# Fitting a nanobody to a DUF1285 protein

The site on the DUF1285 domain-containing protein of Acinetobacter rathckeae poses a mixed chemical problem. Its helices, strands and loops offer aromatic, aliphatic, methionine and proline side chains, but a glutamate and other polar groups sit among them. A binder has to cover the greasy surface while compensating any polar group it takes out of water.

Target sequence: MVNDEICPDLCKKNTHMANKLVQIAEHAPNLGAILAHTDIPPLHTWQPKYCGEMDLCIRADGTWWHEGQQMQREALVRQFSRILCKEDSTYFLKMPVEKIAIDVQDAPLQIARVEQVEHDHQSFLYFYTTDGDCVLLDAKHAVFMKNYDGQDRPYIWVRYSLHACIPRAVFLHLVDYGELQQKQNDETVLLLQSGDFCLHLTA

Starting nanobody (VHH): EVQLVESGGGLVQTGGSLRLSCTASGSISSFNYLGWYRQVPGTQYELVAGILFEVSIRYEDSVKGRFTISRDNAKNTLYLQMNSLKPEDTGMYYCAGFSLSTLKESWGQGTQVTVSS

A model of the two together, with the target as the first chain:
């Protein structure tokens, strides 16, 4: 009776509440611990003053450059990324007292890996960013294609209007989790299933 | 909860110097952001100087070259050295900090700086 009671409620309300995290933890305890320990601040609750720009650039390859030098301490980059957001067309480091504009060449985040997790006879796709965040592929975190420097590249929505680049090596793993279908007009479509969410990608 | 207390304000003539101190009741290293703000009554707070993640220091344009922000983790104290003071530097100076681990900001009660002509 437990699984049926939880599933109907989620279907009706389309919510990702604590019950969903508990179910995931039971079948994938490392993933559930990561999801339960997400430490991204509630940036949307802050109304800071705009305080100008800083010389910080996230380059297209995902490296962070401060005052012309690459930031090499991974823990420091992770701390900066926890306060990163996009408002309209501008990227900010956002705090309660101020927000500071930064430069982003392509995407503010990078995907490190994707995992397919089976539970309750369904497959779920989880994407992990290099900064330690994890998102379930669903309608709120959809994969999309966008042209950068003359090439269409895959991205996924993560948080606070930030998207992440899906590197080629990770995308090939994503293709392995999906199903290629040939349409009547010779178009190839990648079908991705994640729980009840179905996504069609045209290459 | 880490509290911040400012000291070192006072009355000084144009061209003079003051050093403000902001002492934390706990470890100042718990703050990911520390900064000095100032306010003239009836106006909004204005950033004077800030340190983000112990590596990124920013100054408001009008104080660059005259003010220096620094911290001493052993004394749990943030400093603002103010040189070549001008009458427009007059105001209430506040120390503020933000911690990502607690998601709390802390403000001191302020210290008055008055620069006479």
């Amino acid at each position: 009776m437990v699984n049926d009671e939880i599933c109907p409620d989620l279907c009706k309300k389309n919510t990702h509440m604590a019950n969903k995290l508990v179910q995931i933890a039971e079948h994938a305890p490392n993933l559930g611990a990561i999801l339960a320990h997400t430490d991204i601040p509630p940036l949307h609750t802050w109304q800071p003053k705009y305080c100008g720009e800083m010389d910080l650039c996230i380059r297209a390859d995902g490296t962070w450059w401060h005052e012309g030098q690459q930031m090499q301490r991974e823990a420091l980059v992770r701390q900066f990324s926890r306060i990163l957001c996009k408002e309209d067309s501008t990227y900010f480091l956002k705090m309660p007292v101020e927000k500071i504009a930064i430069d982003v060449q392509d995407a503010p985040l990078q995907i490190a890996r994707v995992e397919q997790v089976e539970h309750d006879h369904q497959s779920f796709l989880y994407f992990y960013t290099t900064d330690g965040d994890c998102v379930l592929l669903d309608a709120k975190h959809a994969v999309f294609m966008k042209n950068y420097d003359g090439q269409d590249r895959p991205y996924i929505w993560v948080r606070y209007s930030l998207h992440a680049c899906i590197p080629r090596a990770v995308f090939l793993h994503l293709v392995d989790y999906g199903e290629l279908q040939q349409k009547q007009n010779d178009e190839t479509v990648l079908l991705l299933q994640s729980g009840d969410f179905c996504l069609h990608l045209t290459a | 909860e880490v509290q911040l207390v400012e000291s070192g304000g006072g009355l000084v003539q144009t061209g003079g110097s003051l050093r403000l101190s902001c002492t934390a009741s706990g470890s100042i290293s718990s703050f990911n952001y520390l900064g000095w703000y100032r306010q003239v009554p009836g106006t909004q707070y204005e950033l004077v100087a800030g340190i983000l993640f112990e590596v990124s220091i920013r100054y408001e344009d009008s104080v660059k070259g005259r003010f220096t922000i620094s911290r001493d983790n052993a004394k749990n104290t943030l400093y603002l050295q103010m040189n070549s003071l001008k009458p427009e530097d007059t105001g209430m100076y506040y120390c503020a900090g933000f911690s990502l681990s607690t998601l709390k900001e802390s403000w001191g009660q302020g210290t008055q700086v008055t620069v006479s002509s």

Every structure and every effect on binding here is computed rather than measured. Residues are numbered sequentially along each chain, with no antibody numbering scheme. Each mutant is made from, and compared with, the working design, meaning the best one so far.

## Y33R

Per the model, Y33R probably boosts affinity for the target by a large margin. In CDR1, the tyrosine lies against target M95, V97 and E98. Arginine keeps the M95 contact and forms a salt bridge with E98, which suggests a good match: an aliphatic stem for the methionine and a charged tip for the carboxylate. Y33R enters the working design.

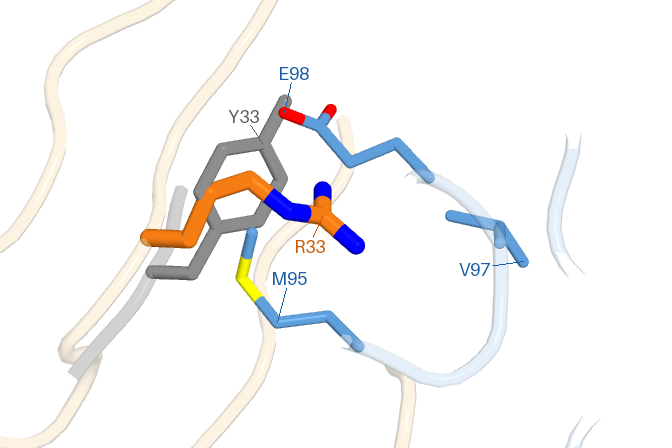
Y33R beside target M95, V97 and E98, with the old side chain gray, the new one orange and target residues blue. Dashes in these pictures mark polar contacts in a single prediction; some don't hold up in repeat predictions, and the text doesn't count them.

## F98G and E105F

As I read the prediction, F98G with E105F is a large loss for binding. In CDR3, F98 covers target W46, M95 and P96, while E105 meets target P96 and V97. The mutant cannot be placed reliably. Removing the F98 ring plausibly leaves a hole, but the two effects cannot be separated.

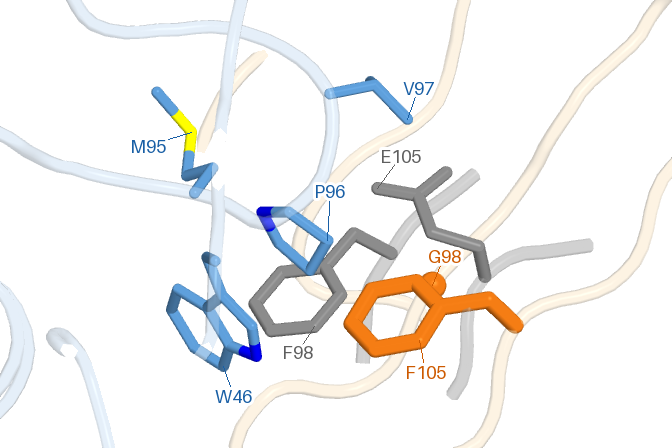
F98G and E105F with target W46, M95, P96 and V97.

## R58N and L100M

Against the target, the R58N and L100M mutant is predicted to perform far worse than the working design. R58 in CDR2 hydrogen-bonds to the target's C51 backbone, pairs with its E98 and touches its I100. Asparagine trades all this for contact with target M54. In CDR3, M100 keeps target I83 and adds P41 and R82. The lost polar bonds are a plausible cause, though neither substitution is isolated.

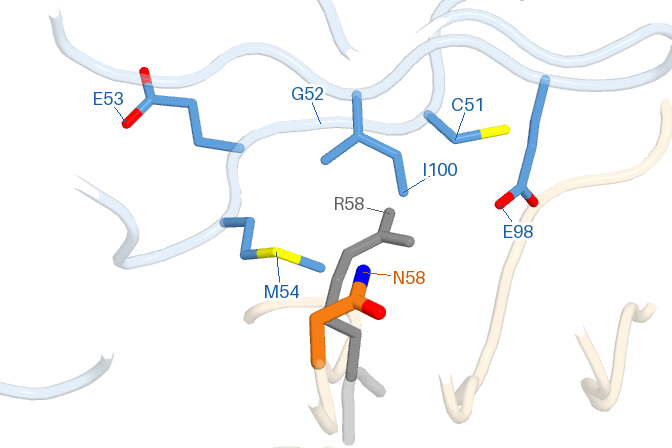
R58N with target C51, M54, E98 and I100.

## L103I

Relative to the working design, L103I gives an equivalent binder in the model. This CDR3 residue still touches target P41 and now reaches W46. Moving the branch point seems tolerated, but the added contact brings no clear benefit, and leucine stays.

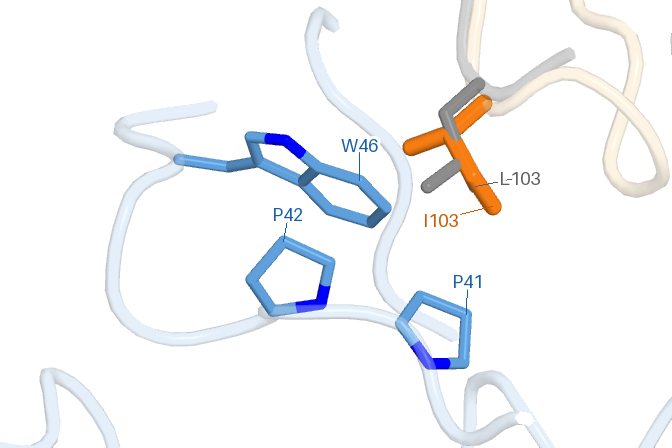
L103I with target P41, P42 and W46.

## R33K

The R33K substitution is predicted to hurt binding. Lysine keeps both the contact with target M95 and the salt bridge to E98, although binder R58 loses its own bridge to that glutamate. Charge alone seems insufficient at position 33, where arginine's broad, flat guanidinium may offer better geometry.

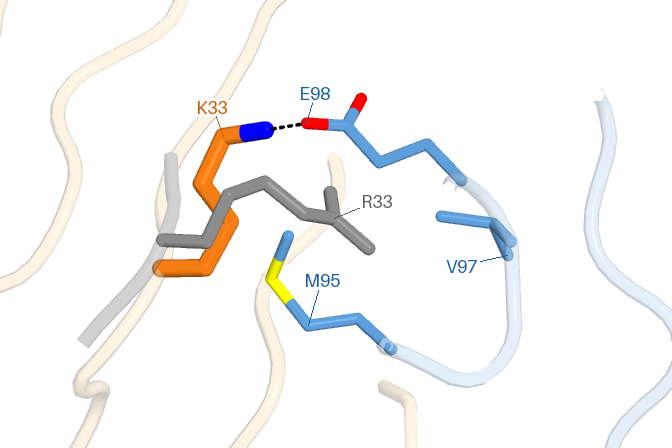
R33K with target M95, V97 and E98.

## F53I and R58H

With F53I and R58H, predicted binding suffers badly. F53 in CDR2 spans the target's helical L76, Q79, F80 and I83, whereas isoleucine reaches only L76 and F80. H58 retains the bond to the target's C51 backbone but loses E98 and I100. Both positions give up contacts, so either could be responsible.

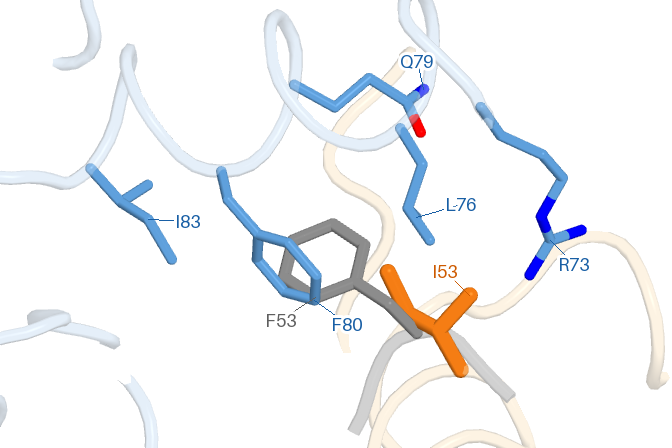
F53I with target L76, Q79, F80 and I83.

## L52Q

Per the model, L52Q probably lowers affinity sharply. L52 in CDR2 sits among target M54, F80 and M95, and the mutant has no dependable bound structure. The likely difficulty is burying an amide among side chains that offer it little hydrogen bonding.

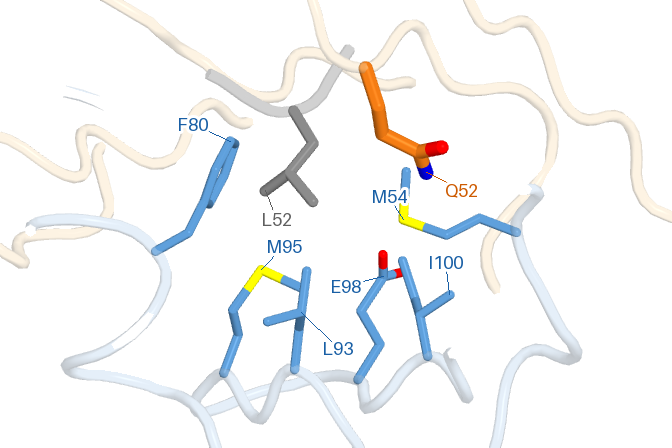
L52Q with target M54, F80 and M95.

## R33P

The way I see the calculation, R33P is a heavy loss for binding. No convincing complex emerges. Proline cannot replace arginine's salt bridge to target E98, and its ring may also distort the CDR1 backbone.

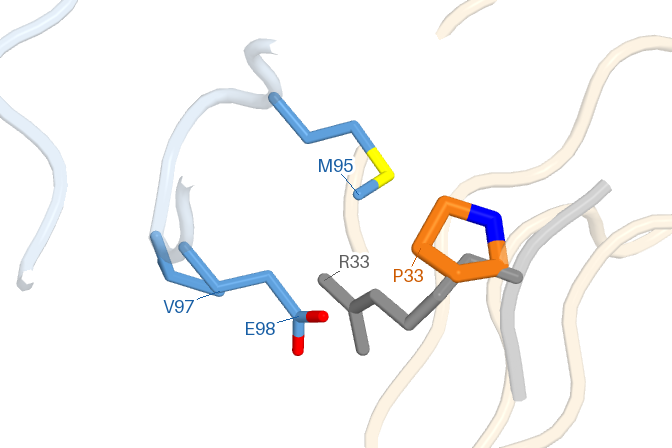
R33P laid onto the earlier design's pose, with target M95, V97 and E98.

## S56I

Against the target, S56I is expected to perform on par with the working design. The CDR2 serine only grazes target M54 and H66, while isoleucine rests against both and reaches F80. Binder R58 meanwhile loses its salt bridge to target E98, so gain and loss may cancel. Serine stays.

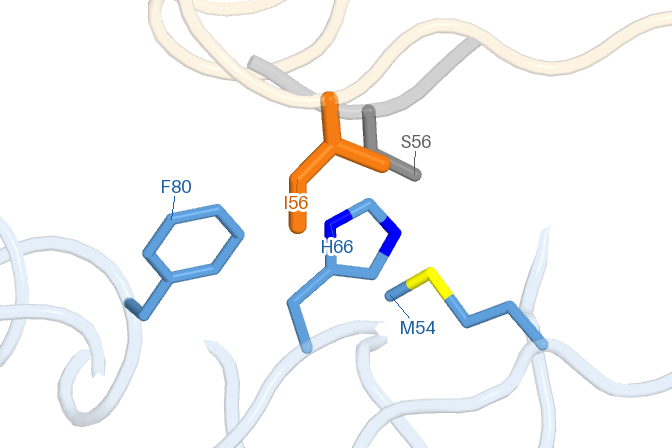
S56I with target M54, H66 and F80.

## R58Y and T102S

Relative to the working design, R58Y with T102S makes a better binder in the model. Tyrosine gives up arginine's salt bridge and backbone bond, but lies across target M54, E98 and I100 and hydrogen-bonds to E98. Binder framework residues Y37 and L47 also settle against that glutamate.

Position 102 in CDR3 has no lasting target contact before or after. Y58 is therefore the likelier contributor, perhaps because it combines nonpolar coverage with a hydroxyl while binder R33 already supplies the charge, but no mutant isolates it. Both substitutions join Y33R in the working design.

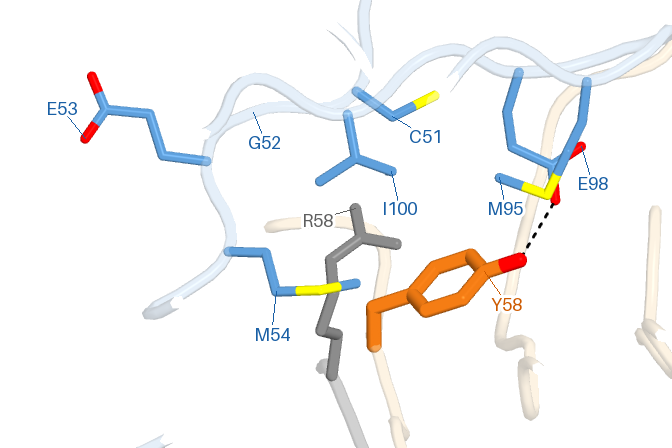
R58Y with target C51, M54, E98 and I100.

## F53Q and Y58F

Together, F53Q and Y58F hurt predicted binding severely. Of its helical contacts, position 53 keeps only target L76. F58, lacking the hydroxyl, leaves target M54, E98 and I100 for C51. Lost aromatic coverage and the lost hydrogen bond may both matter.

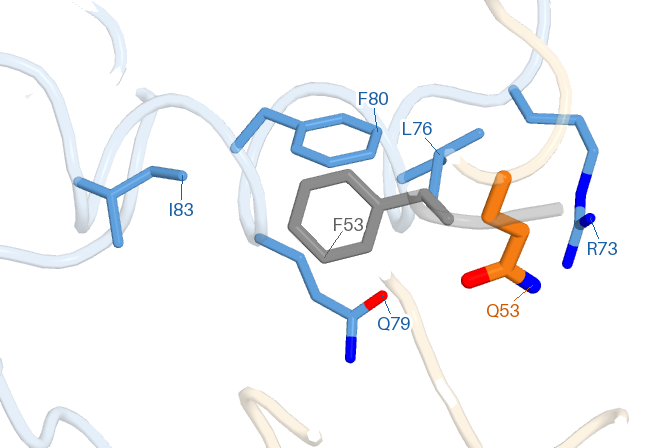
F53Q with target R73, L76, Q79, F80 and I83.

## F53L

As for F53L, modelled binding suffers greatly. Leucine holds target F80 but loses L76, Q79 and I83, and the nanobody shifts, breaking the hydrogen bond from its S56 to target H66. This single substitution suggests that hydrophobicity is not enough, and that the helical surface calls for the breadth of a ring.

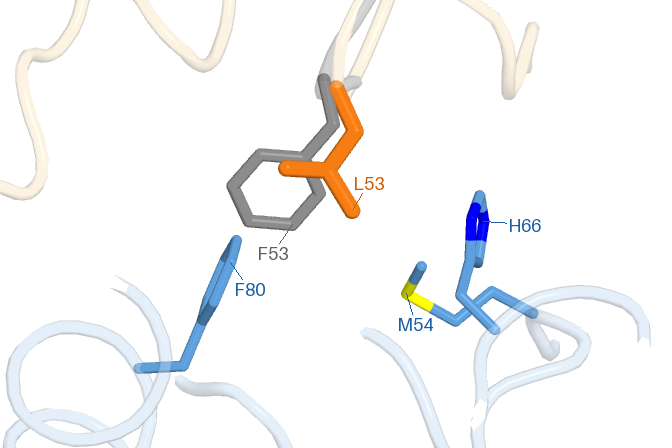
F53L with target M54, H66 and F80, the old binder laid onto the new pose.

## R33S and S56K

Per the model, R33S with S56K probably lowers affinity a great deal. S33 still touches target M95, but offers E98 a hydrogen bond in place of a salt bridge. K56 leaves target M54 and H66 for I100 and the E53 backbone. The binder moves, and its Y37 and L47 lose their packing against target E98. Either substitution could drive this rearrangement.

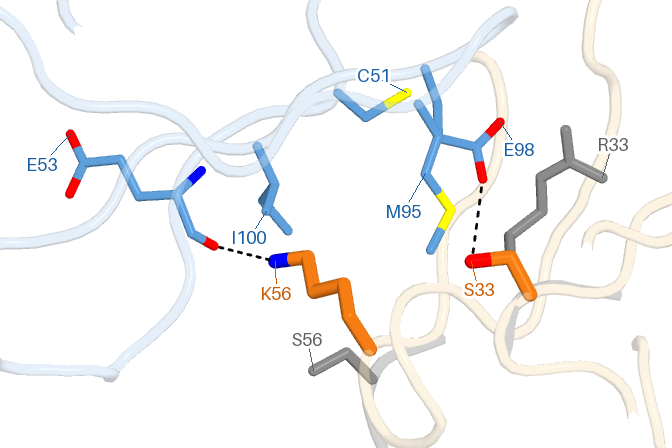
R33S and S56K with target E53, M95, E98 and I100, the old binder laid onto the new pose.

## L103F

On my reading of the model, L103F is a large loss for binding. Phenylalanine keeps leucine's contacts with target P41 and P42 and adds D39, I40 and R82. Across the interface, however, binder L52 loses target I83, and binder S56 loses target M54 and H66. The larger ring may win local contact by disturbing how CDR2 sits.

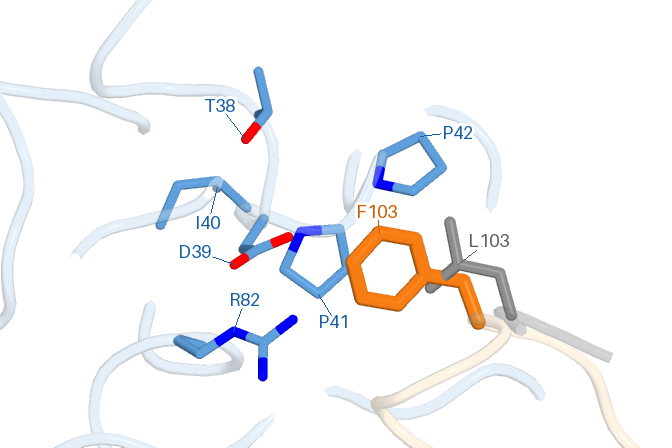
L103F with target D39, I40, P41, P42 and R82.

## Y58F and F98I

Against the target, the Y58F and F98I mutant is computed to perform far worse than the working design. It removes the hydroxyl that bonds to target E98 and the ring that covers target W46 and P96. Its placement is too uncertain to show which loss matters more.

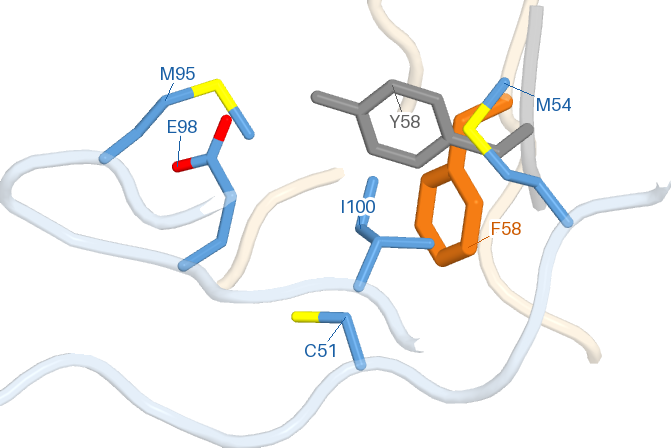
Y58F with target C51, M54, E98 and I100.

## L52T

Relative to the working design, L52T is predicted to make a much poorer binder. Leucine here nestles among target F80, I83 and M95, and the mutant finds no reliable fit. Threonine is shorter and more polar, so this result and L52Q together point to a need for nonpolar bulk.

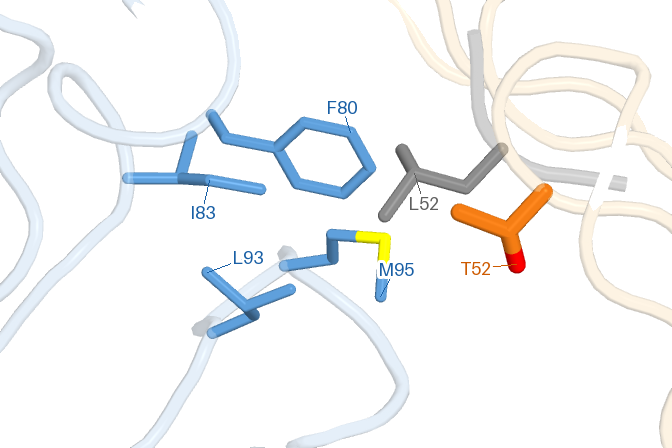
L52T with target F80, I83, L93 and M95.

## V55T and S56N

The V55T and S56N pair strongly hurts computed binding. V55 in CDR2 leans on target L76 and F80, whereas the similarly shaped threonine holds no stable contact. N56 preserves serine's contact with target M54 and its bond to H66, and adds F80. That points toward the new polarity at position 55, without excluding a cost from asparagine.

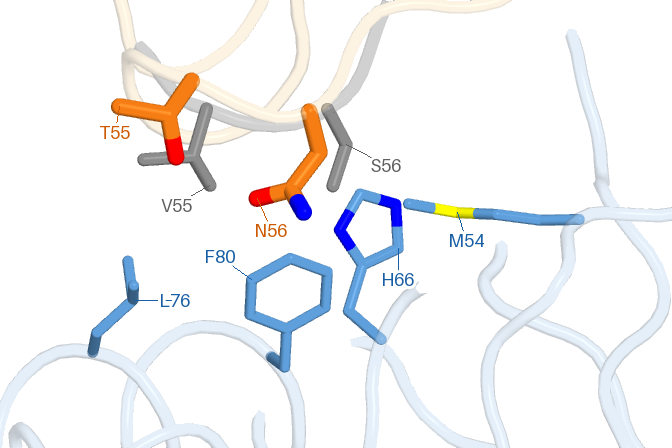
V55T and S56N with target M54, H66, L76 and F80.

## L103I in the Y58 and S102 background

On the matter of L103I, predicted binding is essentially unaffected. Isoleucine meets target P41 and P42 just as leucine does, consistent with room for either isomer. The working design keeps leucine.

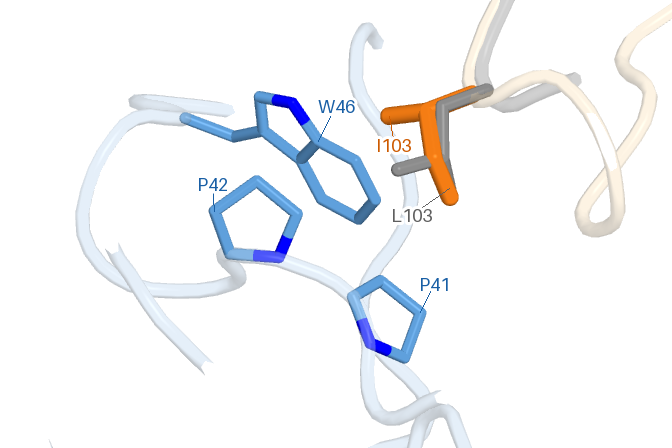
L103I with target P41, P42 and W46.

## The resulting design

The best design overall carries Y33R, R58Y and T102S. It is predicted to bind far better than the starting nanobody, and its interface is modelled with confidence.

Final sequence: EVQLVESGGGLVQTGGSLRLSCTASGSISSFNRLGWYRQVPGTQYELVAGILFEVSIYYEDSVKGRFTISRDNAKNTLYLQMNSLKPEDTGMYYCAGFSLSSLKESWGQGTQVTVSS

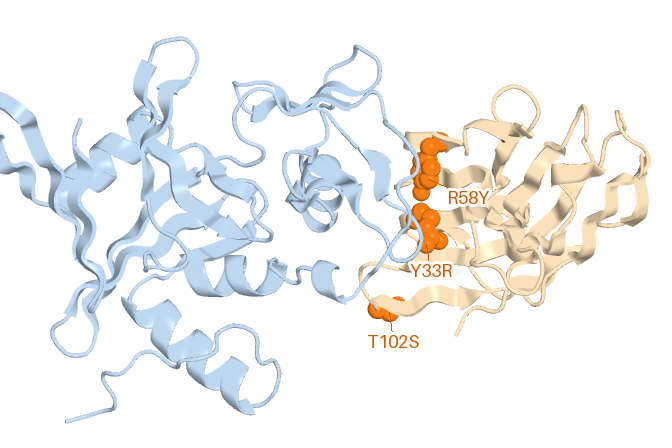
The whole final complex, with the target pale blue, the binder pale orange and side chains that differ from the start as orange spheres.

## What this target wants from a binder

Around target E98, the predictions favor partners that offer both a polar bond and nonpolar surface. Arginine at binder position 33 is the best-supported choice, ahead of tyrosine, lysine and proline. Binder Y37 and Y58 add hydrogen bonds, although the evidence at 58 comes entirely from paired substitutions and 37 is never varied.

Against the target's helical surface around F80, the predictions favor a hydrophobic CDR2, with leucine at 52, phenylalanine at 53 and probably valine at 55. In CDR3 they favor leucine or isoleucine at 103 against target P41 and P42 and, again on paired evidence, phenylalanine at 98 over target W46 and P96.

The substitutions to avoid, by these predictions, are polar residues in the hydrophobic part of CDR2, smaller replacements for the binder's F53 or F98, and phenylalanine at 103. Extra contacts alone are a poor guide to predicted affinity, since a side chain can gain them while other parts of the interface lose theirs.